Single substitutions in a minibinder against a CopY family regulator

The target is a CopY family transcriptional regulator from Lewinellaceae, possibly one domain of a larger protein. Its site combines a helical surface, including Tyr41, Ala42, Thr43, Arg45, Ser46, Arg49 and Ile50, with Arg64 in a loop and Gln65 and Phe66 on a strand.

Target sequence: MEIPDPHQLSRRERQIMDLFFQHGELSAQAVQEQLPDAPGYATVRSLLRILEEKGHLSHSKSGRQFIYRPVAGVEKVKHQRLNHLLRTFFGGSISEAVAAFIQDPDNDLRPEELEELDKIIREARDK

Starting binder, 63 residues: HNEEDEDLPEDDLKMIRELLQQTEKDVQNGMSEEDALKKAKKKFGDDKEVFEKFLRRWRRANQ

Structure prediction before any mutation:
Amino acid sequence: MEIPDPHQLSRRERQIMDLFFQHGELSAQAVQEQLPDAPGYATVRSLLRILEEKGHLSHSKSGRQFIYRPVAGVEKVKHQRLNHLLRTFFGGSISEAVAAFIQDPDNDLRPEELEELDKIIREARDK
Amino acid sequence: HNEEDEDLPEDDLKMIRELLQQTEKDVQNGMSEEDALKKAKKKFGDDKEVFEKFLRRWRRANQ
Repeated sequence: MEIPDPHQLSRRERQIMDLFFQHGELSAQAVQEQLPDAPGYATVRSLLRILEEKGHLSHSKSGRQFIYRPVAGVEKVKHQRLNHLLRTFFGGSISEAVAAFIQDPDNDLRPEELEELDKIIREARDK
Repeated sequence: HNEEDEDLPEDDLKMIRELLQQTEKDVQNGMSEEDALKKAKKKFGDDKEVFEKFLRRWRRANQ
């Protein structure tokens, strides 16, 4: 099963998909309650229908309510989005991405996060 | 509010209710009924069944 291309989404559609990757399953009302600057309920329903037509969401009935969920699993989406980011902005280089993140003075890497990164890199080299 | 539509999902009932209220406000604010109904229709997209139930409720309320 191929994961739909997230780059074909509007800004608002992407915000909605991010909610689903954070929360899993949501009703239309829950989406409306959690969107920043949420539009009216009917507009949220229209956006969810568009996302279903594009293959990003599916829904089922739970009692008398529609419950929506992403078609693609969160882990597959994480891998695809990371790879796309690396290809688009960093020439496919994880080291360039990490350097850019570390060099941004607004990023606050705690010492324990640096230690965890070091551990992850050592384990990758031992493979 | 319509008991004959109890089989509709709650999501569809909520959508119909909110669009009935919005359509009534649009007409009260000077929009033609035709234009107000066109505006509401756009929200339903290709969901003809739910839009037709919205129209039936609108016409009953505005006979």

All structures and binding outcomes here come from prediction, and none is measured. Each variant makes one substitution in the reference, the best design so far. The first reference is the starting binder, which the model cannot place reliably on the target.

Tyrosine in place of binder loop residue Asp46 is predicted to destabilize the complex. Neither version has a dependable pose, so contacts cannot explain the loss.

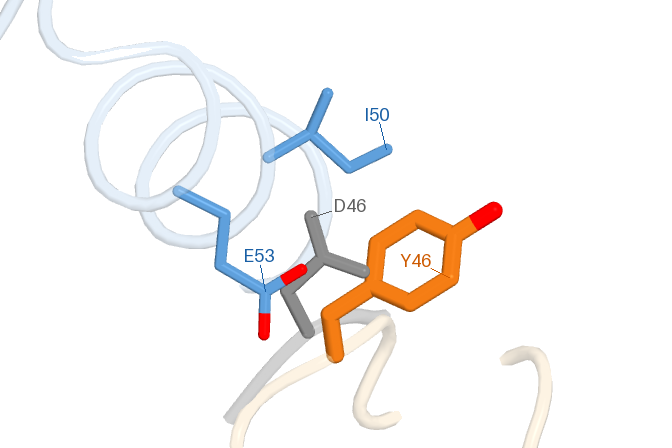
Tyrosine for Asp46 near target Ile50 and Glu53, with the old binder overlaid on the new pose (old side chain gray, new orange, target blue). Dashes in these pictures mark polar contacts in a single prediction; only those that persist from model to model count as bonds in the text.

Glutamine in place of Asp12, in the binder's second helix, gives a variant less likely to bind, by the model. A negative charge is removed, but the placement stays uncertain.

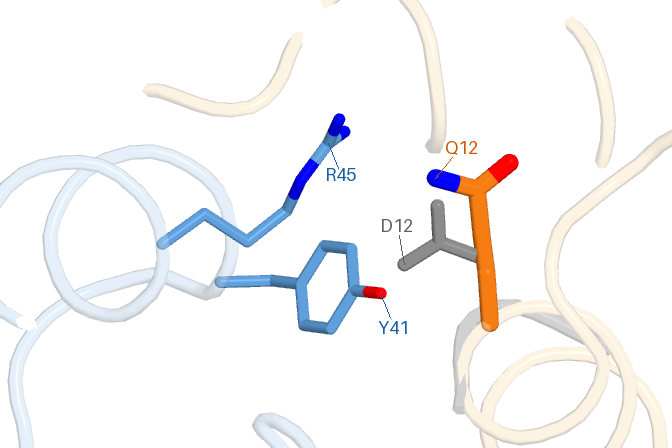
Glutamine for Asp12 near target Tyr41 and Arg45, with the old binder superimposed on the new pose.

Glutamate in place of neighboring Leu13 leaves predicted binding about the same. The new side chain only grazes target Arg64, and the reference is kept.

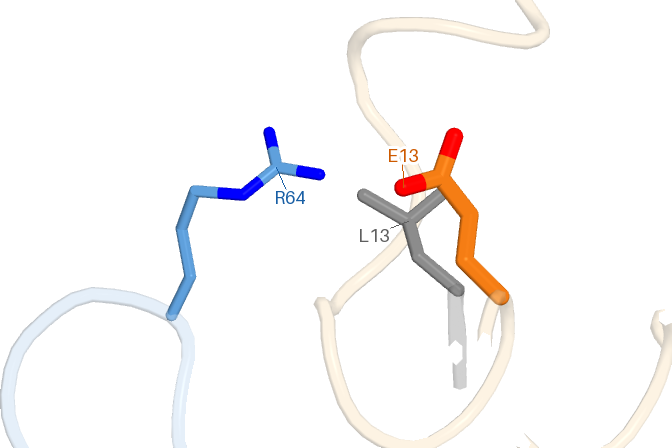
Glutamate for Leu13, with target Arg64.

Aspartate in place of Glu6, in the first helix, also makes little predicted difference. The side chain shortens and keeps its charge, and the pose remains unresolved.

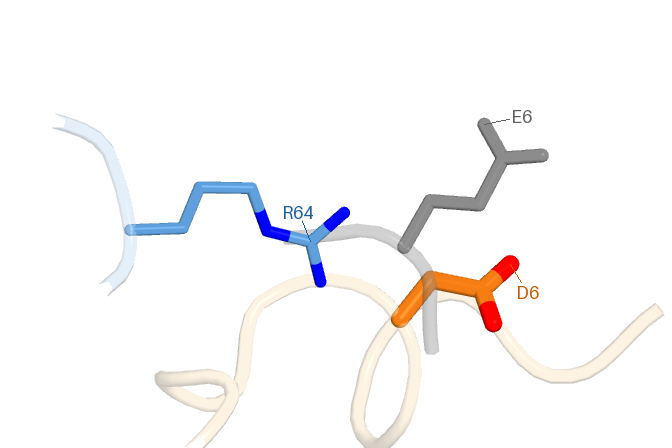
Aspartate for Glu6, with target Arg64.

With methionine in place of Asp11, in the second helix, the design is expected to be a weaker binder. A short acid becomes a flexible hydrophobic chain, with no reliable contacts to interpret.

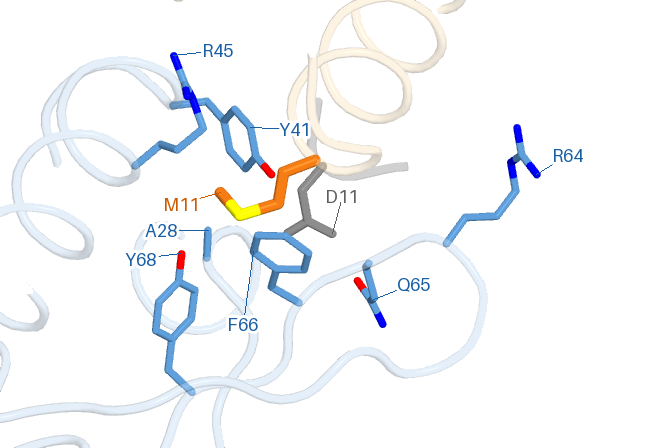
Methionine for Asp11 among target residues including Tyr41, Arg45 and Phe66.

Glutamate in place of Asp12 is predicted to destabilize the complex, and the pose is still uncertain. Since glutamine also does worse here, length may matter more than charge alone.

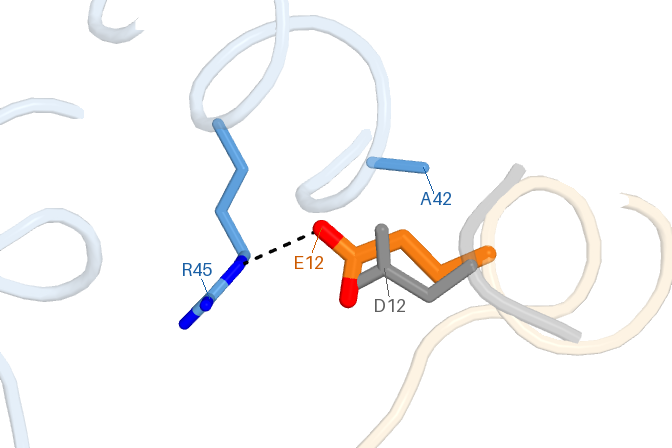
Glutamate for Asp12 near target Ala42 and Arg45, with the old binder overlaid on the new pose.

Tryptophan in place of Asp7, in the first helix, makes binding less likely, by the model. The large ring yields no settled pose, and the cause is unclear.

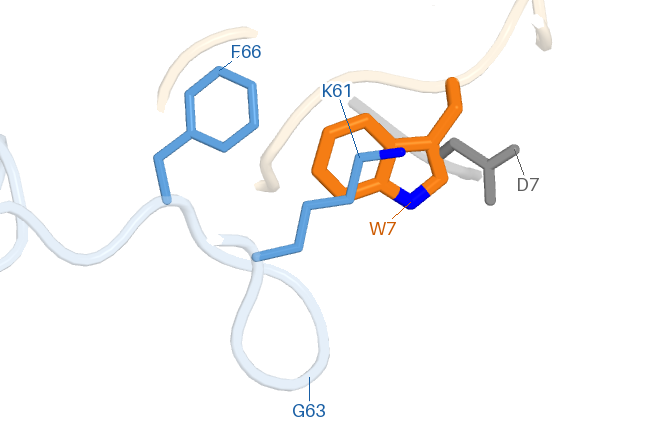
Tryptophan for Asp7 near target Lys61, Gly63 and Phe66, with the old binder superimposed on the new pose.

Phenylalanine in place of Met15, in the second helix, is expected to give a weaker binder. The side chain is bulkier and stiffer, but neither design docks clearly enough to show why that matters.

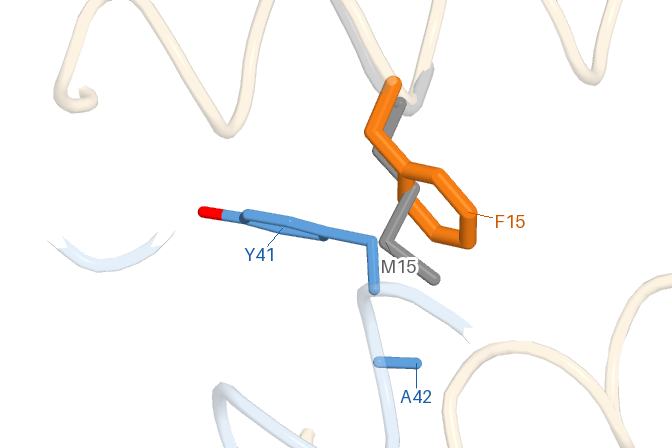
Phenylalanine for Met15 near target Tyr41 and Ala42, with the old binder overlaid on the new pose.

Phenylalanine in place of Lys43, in the third helix, is predicted to stabilize the complex greatly. The binder now takes a defined position, with the ring against target Ala42 and Thr43 and the backbone of Phe43 hydrogen-bonded to target Arg49. The ring probably covers these small residues better than lysine can, and removing a positive charge may also help beside an arginine-rich surface. This variant becomes the reference.

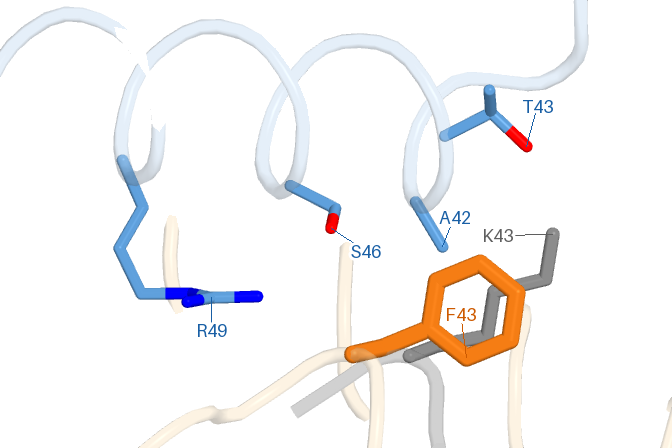
Phenylalanine for Lys43, with target Ala42, Thr43, Ser46 and Arg49.

Isoleucine in place of Leu19, in the second helix, is expected to weaken binding. Both side chains rest on target Ala42, so the contacts do not distinguish them. Isoleucine branches closer to the backbone and may fit the helix or this spot less well.

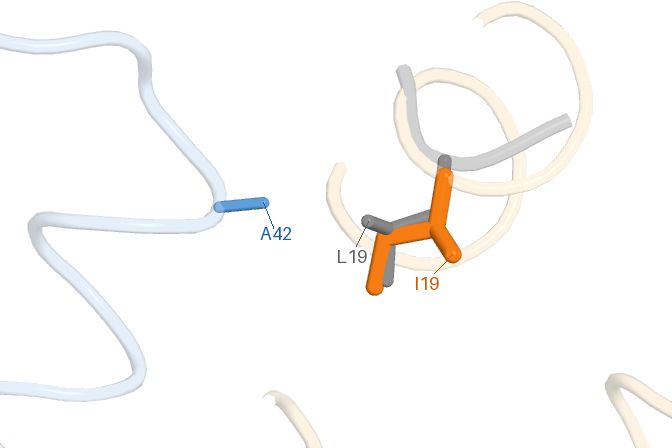
Isoleucine for Leu19, with target Ala42.

With tryptophan in place of Lys14, in the same helix, the design is less likely to bind, by the model. Either residue lies against target Tyr41, so the ring gains no new partner. Elsewhere, binder Glu10 loses its salt bridge to target Arg64, which may signal a disturbed local fit.

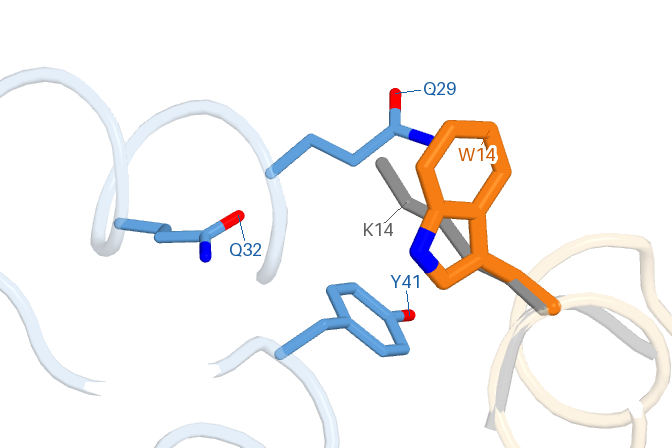
Tryptophan for Lys14, with target Gln29, Gln32 and Tyr41.

Tryptophan in place of Glu10, also in the second helix, is expected to make a stronger binder. Both residues pack against target Arg64 and share a backbone-to-backbone hydrogen bond with it, but only glutamate forms a salt bridge. That bridge is therefore dispensable, perhaps because a broad ring lying against arginine offers more than an exposed charge pair. Trp10 joins Phe43 in the reference.

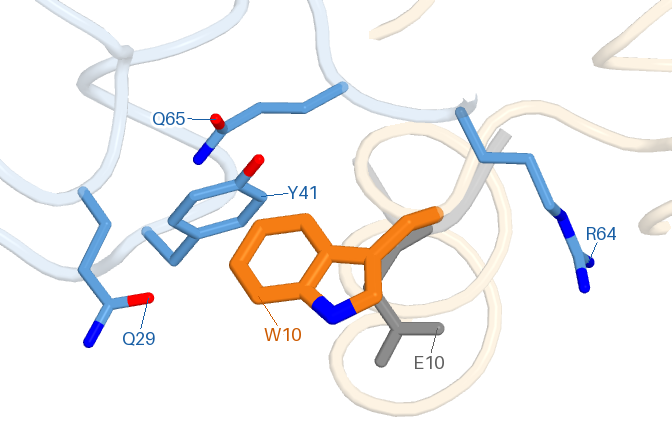
Tryptophan for Glu10, with target Gln29, Tyr41, Arg64 and Gln65.

Valine in place of binder loop residue Gly45 is predicted to stabilize the complex by a large margin. Glycine hardly reaches target Arg49, whereas valine nestles against Ser46, Arg49 and Ile50 and hydrogen-bonds to Arg49 through its backbone. Binder Phe44 also gains a backbone hydrogen bond to Arg49, and binder Asp47 gains packing and a salt bridge with it. Valine plausibly both covers nonpolar surface and steadies the loop around this arginine. The substitution is carried forward.

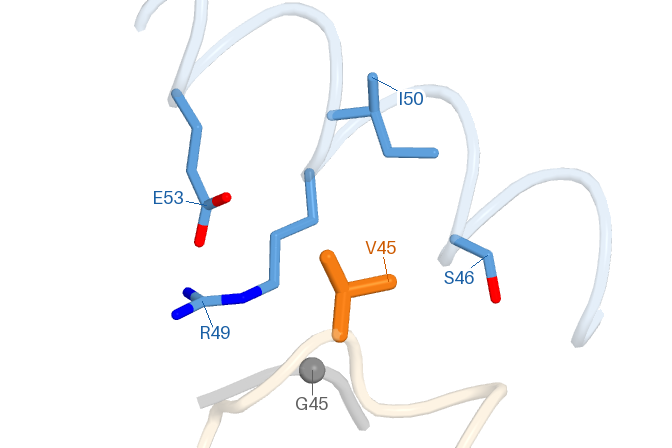
Valine for Gly45, with target Ser46, Arg49, Ile50 and Glu53.

Phenylalanine in place of Leu19 makes the design far less likely to bind, by the model. Leucine sits on target Ala42, but with the ring the binder has no dependable pose. Together with the isoleucine result, this suggests a space sensitive to both size and shape.

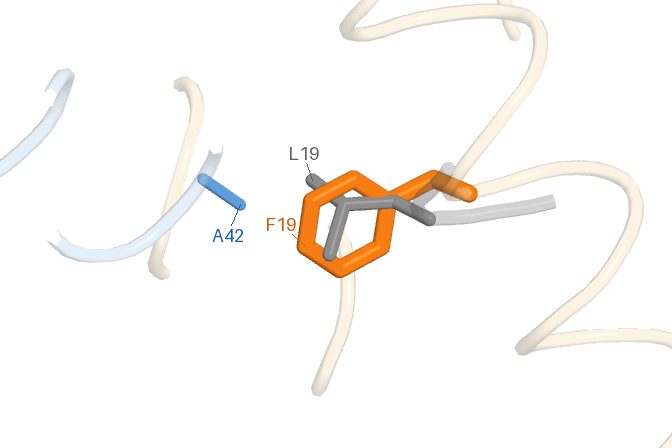
Phenylalanine for Leu19, with target Ala42.

Glutamate in place of Asp11 is expected to give a much weaker binder. Both acids pack against target Arg45 and Phe66, hydrogen-bond to the Phe66 backbone, and bond to Arg45 through their own backbone. Glutamate adds packing against target Tyr41 and Gln65 but loses aspartate's hydrogen bond to Tyr41. The shorter acid seems to have the reach this network needs, consistent with the earlier loss for methionine.

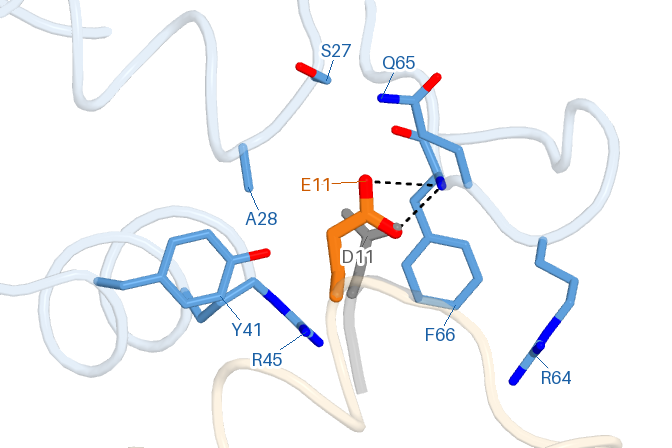
Glutamate for Asp11 among target residues including Tyr41, Arg45, Gln65 and Phe66.

Histidine in place of Phe44, in the third helix, is predicted to destabilize the complex severely. A side-chain hydrogen bond to target Arg49 replaces the backbone one, while binder Val45 loses its packing against Ser46 and Arg49 and its own backbone bond to Arg49. The nonpolar phenylalanine ring may be what holds the adjoining loop in position.

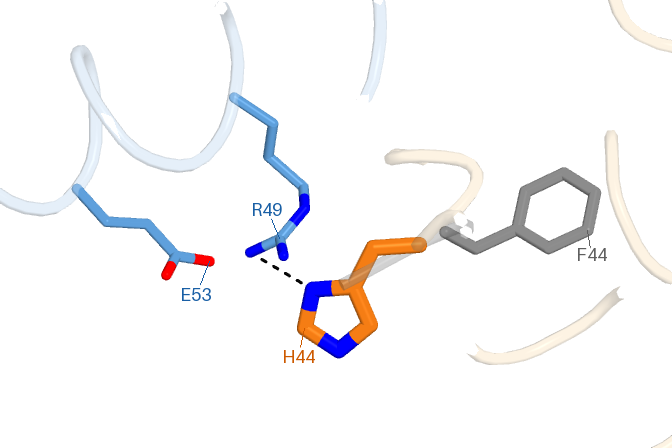
Histidine for Phe44, with target Arg49 and Glu53.

The best design overall carries Trp10, Phe43 and Val45. It has a confidently modelled interface and is predicted to be far more likely to bind than the starting binder.

Final sequence: HNEEDEDLPWDDLKMIRELLQQTEKDVQNGMSEEDALKKAKKFFVDDKEVFEKFLRRWRRANQ

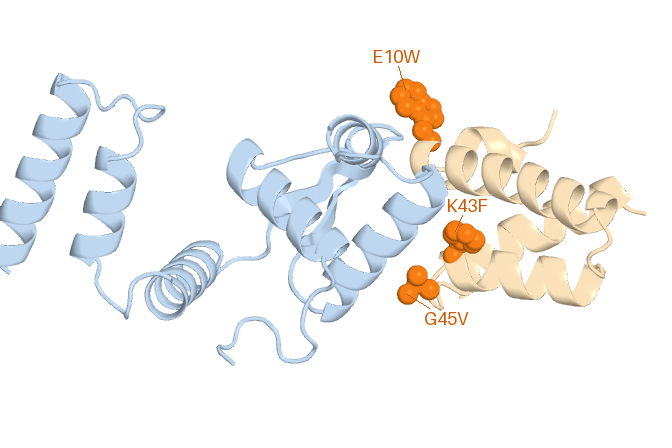
The final complex, with the target pale blue, the binder pale orange and the side chains that differ from the start as orange spheres.

The predictions favor a binder that covers the target's helical surface with well-fitted nonpolar side chains: phenylalanine at binder position 43 over Ala42 and Thr43, leucine at 19 against Ala42, and valine at 45 against Ser46, Arg49 and Ile50. Binder Phe44 appears to support the loop that surrounds target Arg49 with backbone hydrogen bonds and the Asp47 salt bridge.

Across the rest of the site, they favor an aromatic ring at binder position 10 against target Arg64, which also bonds to the backbone of binder Asp5, Glu6 and Leu8. Short acids suit positions 11 and 12, where Asp11 hydrogen-bonds to target Tyr41 and the Phe66 backbone and Asp12 pairs with target Arg45. Binder Lys14, Met15 and Glu18 pack around target Tyr41. The predictions disfavor longer side chains at 11 and 12, large rings at 14, 15 and 19, isoleucine at 19 and histidine at 44, although the evidence at 12 and 15 comes from designs without a reliable pose.